Side-chain edits in a minibinder against a PTS transporter subunit IIB

The target was subunit IIB of a PTS mannose/fructose/sorbose transporter from Bacillota, part of a system that phosphorylates sugars as it imports them.

Target sequence: MIKLLRIDDRLIHGQVAMAWTKSVSADYIIVVDDASANDKMKQMILSLAKPVSTGLDIITSADFLSTFEKRKNQNLMIVTSSPKSAFEIVNAIPGEVDSINIGGLRYAEGKEKVNEYVAITSEDKNYLAKLKESGFKLIMQATPTGKAKIY

Starting binder sequence: SFARKVRALIAILKTLLARKIRNRGQGDDDDEDLAGEIDDEYPRRIYRRYKHFKKGSMTEKELKRHIKNLKVELKEVARDEREFRRKHGHHHQ

Folding the sequences together gives this model.
């Protein structure tokens, strides 16, 4: 069962990962990020960042459906780094997800600033629009107790 | 703490970088066990736990890049921990 689908360009990081897994009662994390799946250093950082008792897969977008089928009976937190990847995820598993958490997209020059934790490129904006038009509830919320705002 | 783990990883990579610099021009082989060259116990314990994630050699340039990126991550972790404590009303560490 998917307990959370989160967009966070830092993927999983310390206290935020602990707070979210506890808040949604997740026992397994699937990180869908091609760069991390091909980078041993990023994999090590992610393994260090996860809650100790939580399982972890770090996979490419291409491996998502098979990994989901393997893990779907666990309490899943799915984390990915971009709106494009989130769009690909929800289209691979129709009917499994109603809402998407926009947890963090870091500011960089040329991005549109949406709030304190979310800045988006034109590509990000296009994919978020597609997700909204498809009926997904897009919730900007950095931490479980933080302010939630609909995108 | 996650900050402690990131500091340990930085220490491990600095040790590996020092080996590479020391061994320039001798056909570096990063497959050799690094544990004996890591001075502090906690970074050495982290190295033993996660050394199987290393496949093949990292270059001196890649090591410098990873160390730089981890130092940035450490600053972000410190900011996150400060914001988390303020949100939940507890002592600074």
């Amino acid at each position: 069962m998917i307990k959370l689908l989160r967009i966070d360009d830092r993927l999983i990081h310390g206290q935020v990962a602990m707070a979210w897994t506890k808040s949604v009662s997740a026992d397994y994390i699937i990180v869908v990020d091609d760069a991390s799946a091909n980078d041993k250093m990023k994999q090590m950082i992610l393994s260090l960042a996860k809650p100790v008792s939580t399982g972890l897969d770090i996979i490419t977008s291409a491996d998502f459906l098979s990994t989901f089928e393997k893990r779907k009976n666990q309490n899943l937190m799915i984390v990915t780094s971009s709106p494009k990847s989130a769009f690909e995820i929800v289209n691979a598993i129709p009917g499994e997800v109603d809402s998407i958490n926009i947890g963090g997209l870091r500011y960089a020059e040329g991005k549109e600033k949406v709030n304190e934790y979310v800045a988006i490129t034109s590509e990000d904006k296009n994919y978020l629009a597609k997700l909204k038009e498809s009926g997904f509830k897009l919730i900007m919320q950095a931490t479980p107790t933080g302010k939630a705002k609909i995108y | 703490s996650f900050a402690r783990k990131v500091r340990a990883l930085i220490a491990i990579l600095k040790t590996l970088l020092a080996r590479k610099i020391r061994n320039r021009g001798q056909g570096d082989d990063d497959d050799e066990d690094l544990a004996g060259e890591i001075d502090d116990e906690y970074p050495r314990r982290i190295y033993r736990r996660y050394k199987h994630f290393k496949k093949g050699s990292m270059t001196e340039k890649e090591l410098k890049r990873h160390i730089k990126n981890l130092k940035v991550e450490l600053k972000e972790v410190a900011r996150d921990e400060r914001e988390f404590r303020r949100k939940h009303g507890h002592h600074h560490q």

The target's site had two parts. One was a largely hydrophobic helix presenting M41, M44, I45, L48 and A49, with polar K40, Q43 and S47 alongside. The other was more mixed, comprising R10, I12, H13, G14, T143 and T145 in loops and Q15, V16 and A19 in a helix.

The binder had 93 residues. Its helices 1 and 2 lay mainly against the hydrophobic helix, while helix 3 reached from there to target R10 and Q15. Each round compared a variant with the baseline, meaning the best design up to that point. All structures and binding outcomes here were computed, and none was measured.

Round 1 combined L9I and H66F, and the variant was predicted to bind worse. In the baseline, binder L9 in helix 1 lay against target M44 and L48, and H66 in helix 3 rested on target M41. The variant could not be placed reliably, so its contacts were unknown. Isoleucine branches closer to the backbone than leucine and may have fitted poorly, but the larger ring at 66 could also have been responsible.

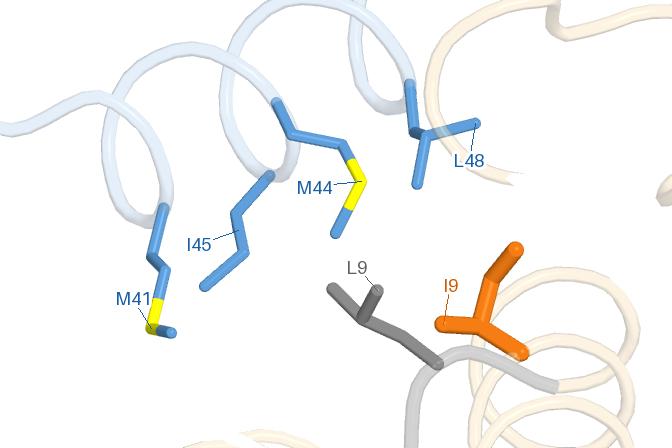
L9I beside target M41, M44, I45 and L48, with the old side chain gray, the new one orange and target residues blue. Here and below, any dashes link polar atoms that lie close in one sampled model; the text follows the consensus of the predictions, so the two can differ.

In round 2, L13M with D80W gave a predicted loss. Binder L13 in helix 1 had touched target M41, and D80 in helix 3 had formed a salt bridge with target R10. No dependable complex emerged after the edits. Methionine kept position 13 hydrophobic, whereas tryptophan removed a negative charge facing arginine, making D80W the likelier cause on chemical grounds.

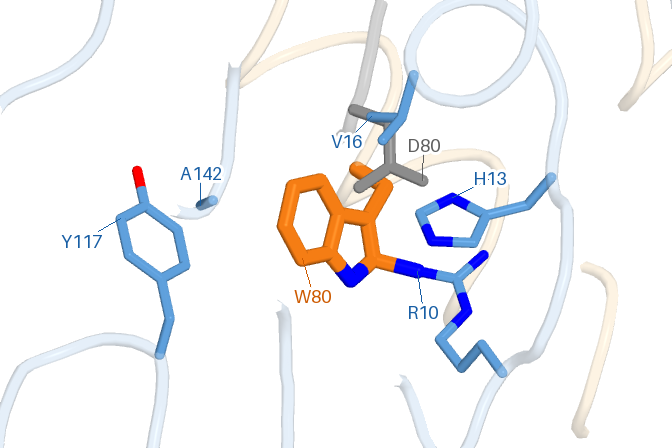
D80W with target R10, H13, V16, Y117 and A142.

Round 3 tried F53W and F84Y, which left predicted binding about the same. In binder helix 2, W53 lay on target M44 as phenylalanine had, and in helix 3, Y84 kept the contact with target Q15. Both positions apparently accepted another aromatic ring, although neither found a new partner. The edits were not kept.

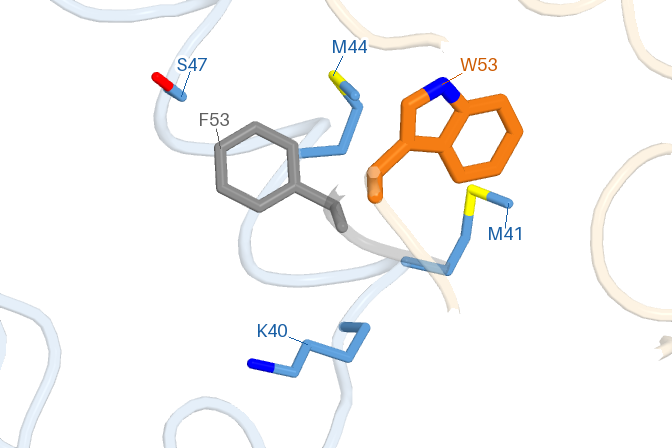
F53W with target K40, M41, M44 and S47.

L9K and T15K, in round 4, brought a large predicted loss. Both lay in binder helix 1, where L9 had covered target M44 and L48 and T15 had made no lasting contact. The variant's position on the target was uncertain. Burying a lysine between hydrophobic side chains strips water from its charge without supplying a partner, so L9K was the more plausible source of the loss.

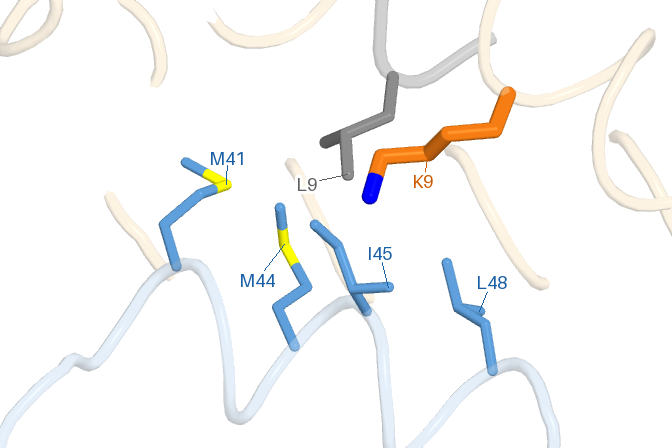
L9K with target M41, M44, I45 and L48.

Round 5 paired D80T with F84S and was predicted to bind worse. These small hydroxyl-bearing residues replaced the carboxylate that had met target R10 and the ring that had leaned on target Q15, and no trustworthy bound structure resulted. Helix 3 had probably lost two holds at once, whose separate costs could not be told apart.

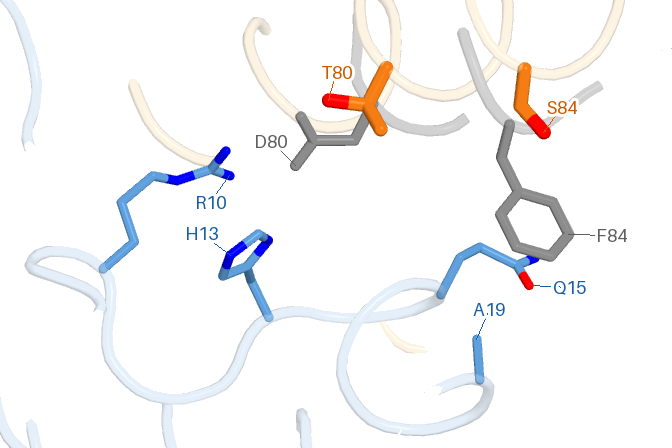
D80T and F84S with target R10, H13, Q15 and A19, the variant overlaid on the earlier design's pose.

With I38L and Y50N in round 6, predicted binding was essentially unchanged, and the baseline stood. Binder position 38, in a loop, had no persistent target contact in either form. In helix 2, Y50 had spanned target M44 and L48, while the shorter asparagine reached only M44. Binder H52 also came to rest on target K40. Either the tyrosine ring was dispensable here or that new contact compensated.

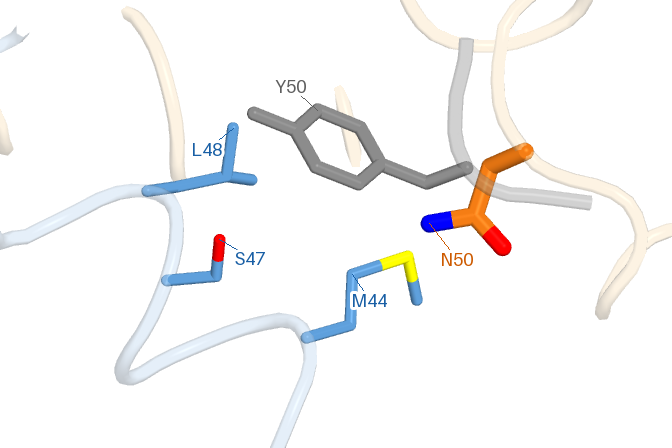
Y50N with target M44, S47 and L48.

Round 7 introduced D80G and E81W, and the predicted loss was large. Binder D80 had paired with target R10, while its neighbour E81 had no regular partner on the target. The variant gave no reliable arrangement to inspect. Glycine removed the charge and, being flexible, may also have loosened helix 3, though the added tryptophan could have contributed. All three variants lacking D80 had fared worse, each with a second edit present.

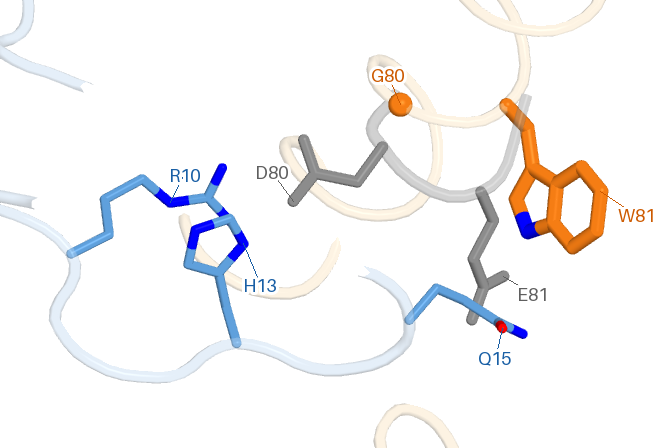
D80G and E81W with target R10, H13 and Q15, the variant overlaid on the earlier design's pose.

Round 8 tested L70K alone, which was predicted to bind far worse. Binder L70 in helix 3 had sat against target I45, and with lysine there the binder found no convincing placement. The loss could be assigned to this one position. The likely reason was that a charged group had been set against a hydrocarbon surface unable to stabilize it.

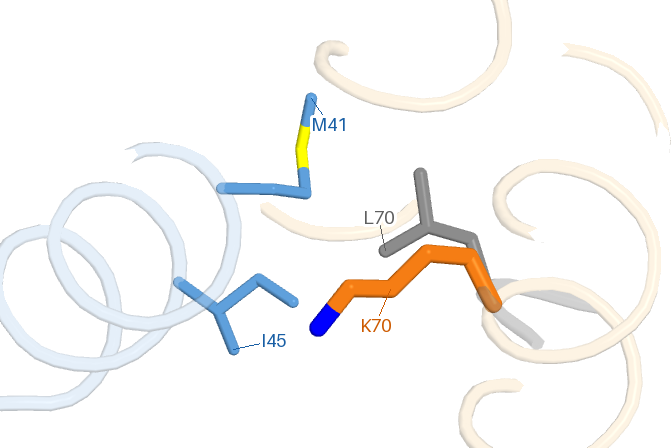
L70K with target M41 and I45, the variant overlaid on the earlier design's pose.

In round 9, L9F and M58L produced a predicted loss. Binder L9 had fitted against target M44 and L48, whereas loop residue M58 had only grazed target M41. The new contacts could not be established. Isoleucine, lysine and phenylalanine at position 9 had now all appeared in poorer variants, suggesting that leucine's shape mattered as well as its hydrophobicity, although none was tested alone.

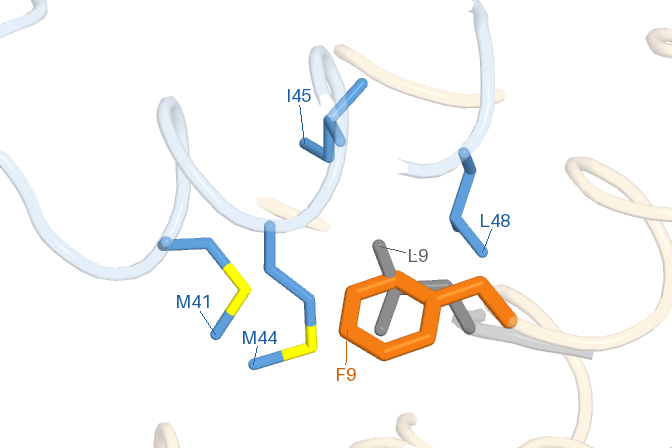
L9F with target M41, M44, I45 and L48.

The round 10 variant, K5Y with F53Q, was predicted to bind much worse. Binder K5 in helix 1 had lain along target L48 and donated a hydrogen bond to its backbone, and F53 had covered target M44. The edited complex was too uncertain to read. Tyrosine may have failed to reproduce the lysine's bond, and glutamine offered methionine less nonpolar surface than the phenylalanine or tryptophan accepted earlier.

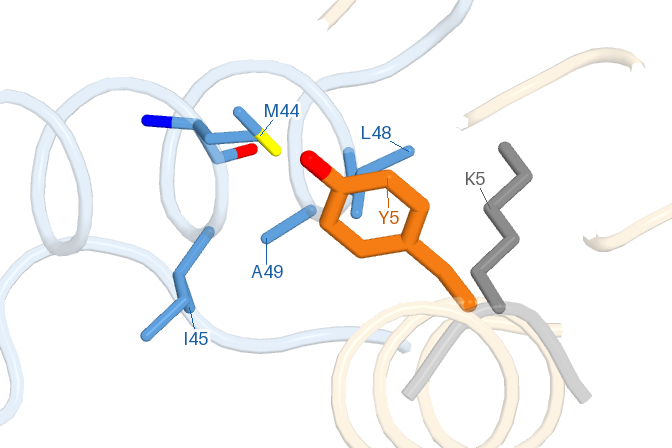
K5Y with target M44, I45, L48 and A49, the variant overlaid on the earlier design's pose.

Round 11 combined V6L and F84W for a predicted gain, and both entered the baseline. Binder position 6 in helix 1 had no consistent target contact before or after. At 84, phenylalanine had met only target Q15, but tryptophan extended to V16, A19 and T143 too. Elsewhere, binder R49 gained a hydrogen bond to target S47, binder F53 reached target Q43, and binder Y50 left target L48. The broad indole ring, covering surface that tyrosine had not reached, offered the readiest explanation, though V6L could not be excluded.

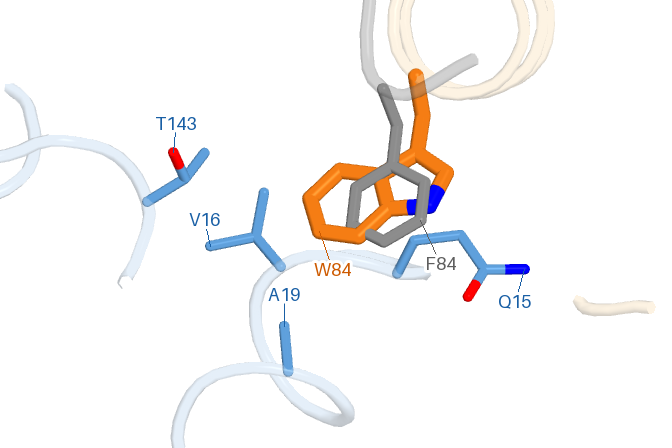
F84W with target Q15, V16, A19 and T143.

L70F, the sole edit of round 12, led to a predicted loss. The ring kept leucine's contact with target I45 and added M41, while binder L9 and Y50 picked up target L48. However, the bond from binder R49 to target S47 disappeared, as did the contact of binder F53 with target Q43. The bulkier ring may have fitted less comfortably, but the contacts alone did not explain the result.

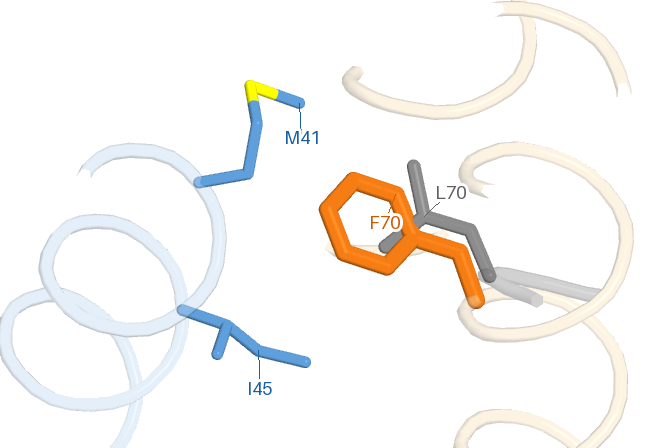
L70F with target M41 and I45.

Round 13 made the single edit E73Y, a large predicted gain that was carried forward. In binder helix 3, glutamate had only brushed target R10, and tyrosine lightly touched target I12, H13 and I45. The changes at binder L9, R49, Y50 and F53 matched those in round 12, so they hardly explained the opposite outcome. Perhaps a neutral ring suited this partly hydrophobic spot better than a carboxylate lacking a firm salt bridge. Such light contacts left the size of the gain unexplained.

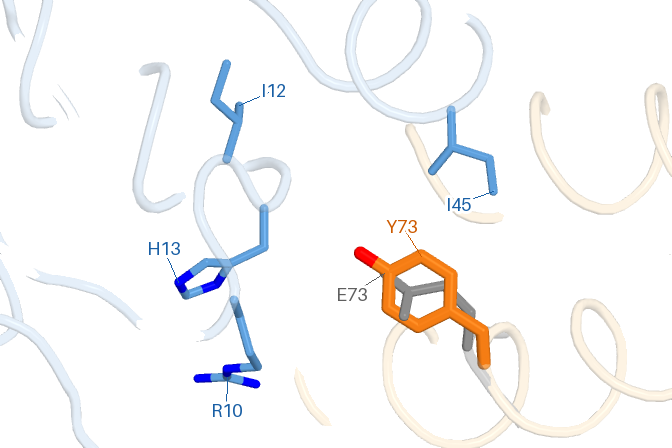
E73Y with target R10, I12, H13 and I45.

In round 14, L6W was predicted to bind far worse. Binder L6 had by then made marginal contact with target I45, and the tryptophan variant had no credible bound position. Since valine and leucine had both been accommodated, the large ring probably crowded either the interface or the binder's own helices. Little contact did not necessarily mean spare room.

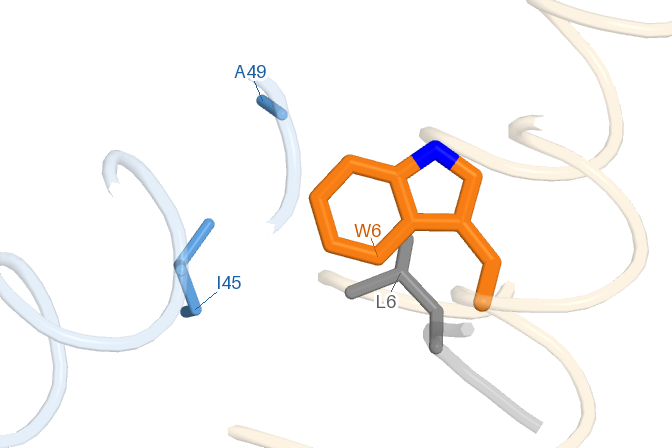
L6W with target I45 and A49.

H52F and K54L followed in round 15, giving a predicted gain and a new baseline. In binder helix 2, H52 had touched target M44 while K54 had no stable contact. Afterwards the roles were reversed, with L54 on M44 and F52 disengaged. Binder Y50 also gained target M44, and binder F53 added target Q43 and S47. The pair seemed to seat the helix more snugly around the methionine, but neither edit could be credited separately.

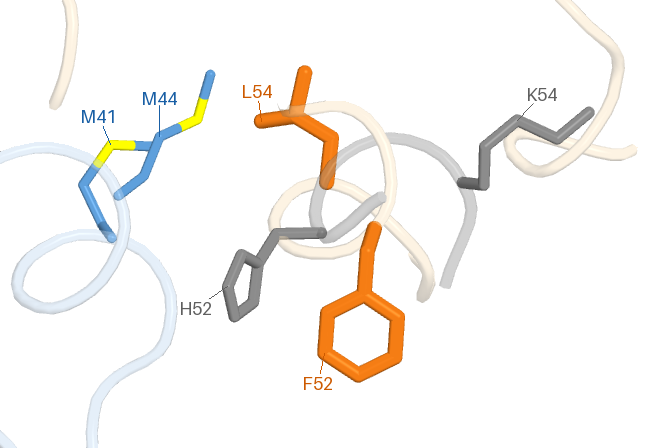
K54L and H52F with target M41 and M44, the old binder overlaid on the new pose.

Round 16 tried L54F and Y73L, with no appreciable change in predicted binding, and neither was retained. Binder F54 stayed on target M44, L73 exchanged tyrosine's light contacts for firmer packing against target I45, and binder Y50 lost target S47. Unless the edits offset each other, both positions accepted aromatic or aliphatic side chains. The gain in round 13 may therefore have owed more to replacing glutamate with something hydrophobic than to tyrosine itself.

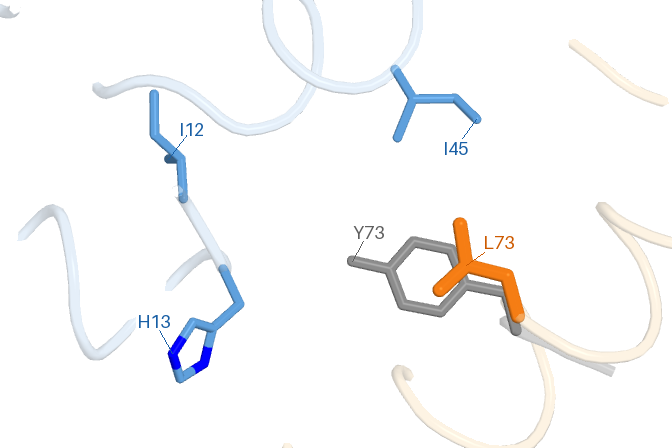
Y73L with target I12, H13 and I45.

In round 17, K55P together with H66N was predicted to bind worse. The backbone of binder loop residue K55 had formed a hydrogen bond with target K40, whereas proline simply rested against that residue. Binder N66 kept histidine's contact with target M41, which binder M58 now joined. Proline restricts the backbone and lacks an amide hydrogen, which may have cost the bond, although the smaller residue at 66 could also have mattered.

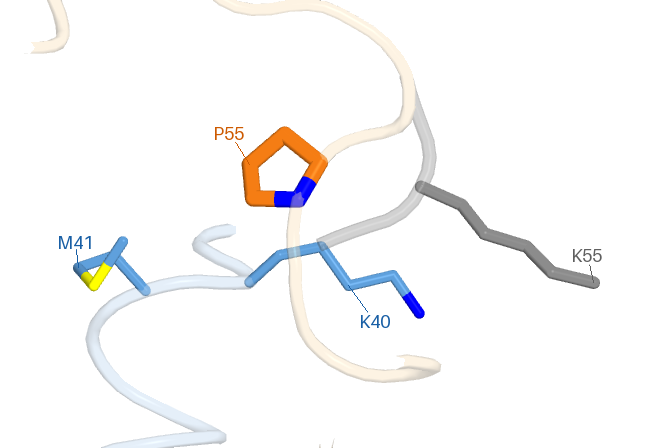
K55P with target K40 and M41.

The best design overall was the round 15 variant, carrying V6L, H52F, K54L, E73Y and F84W. It was predicted to bind far better than the start, and its interface was modelled with confidence.

Final binder sequence: SFARKLRALIAILKTLLARKIRNRGQGDDDDEDLAGEIDDEYPRRIYRRYKFFLKGSMTEKELKRHIKNLKVYLKEVARDEREWRRKHGHHHQ

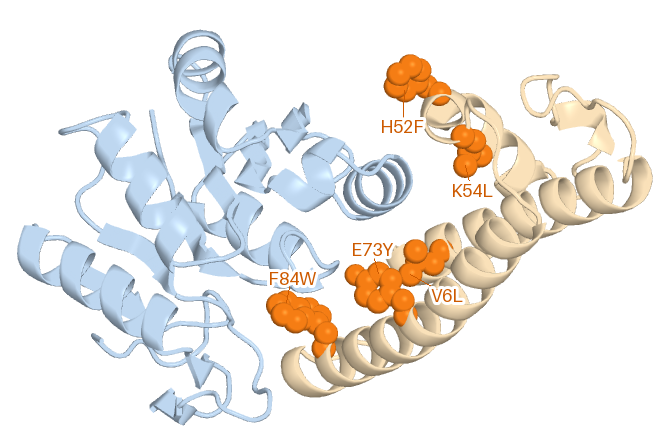
The whole final complex, with the target pale blue, the binder pale orange and side chains that differ from the start as orange spheres.

Along the target's hydrophobic helix, the predictions favored well-fitted nonpolar cover: binder L9 on target M44 and L48, L70 on target I45, and Y50, F53 and L54 around target M44. Leucine was the preferred residue at 70 and apparently at 9, whereas 53 accepted either phenylalanine or tryptophan and 54 either leucine or phenylalanine. Binder F2 and K5 bordered this patch at target L48, L13 and H66 covered target M41, and the K55 backbone bonded to target K40.

Across the rest of the site, the predictions favored tyrosine or leucine at binder position 73, acidic E76 and D80 facing target R10, and a broad tryptophan at 84 over target Q15, V16, A19 and T143. They argued most directly against lysine or phenylalanine at 70 and tryptophan at 6. Less certainly, because the edits came in pairs, they disfavored a charge at 9, loss of the acid at 80, polar replacements for the rings at 53 and 84, and proline at 55.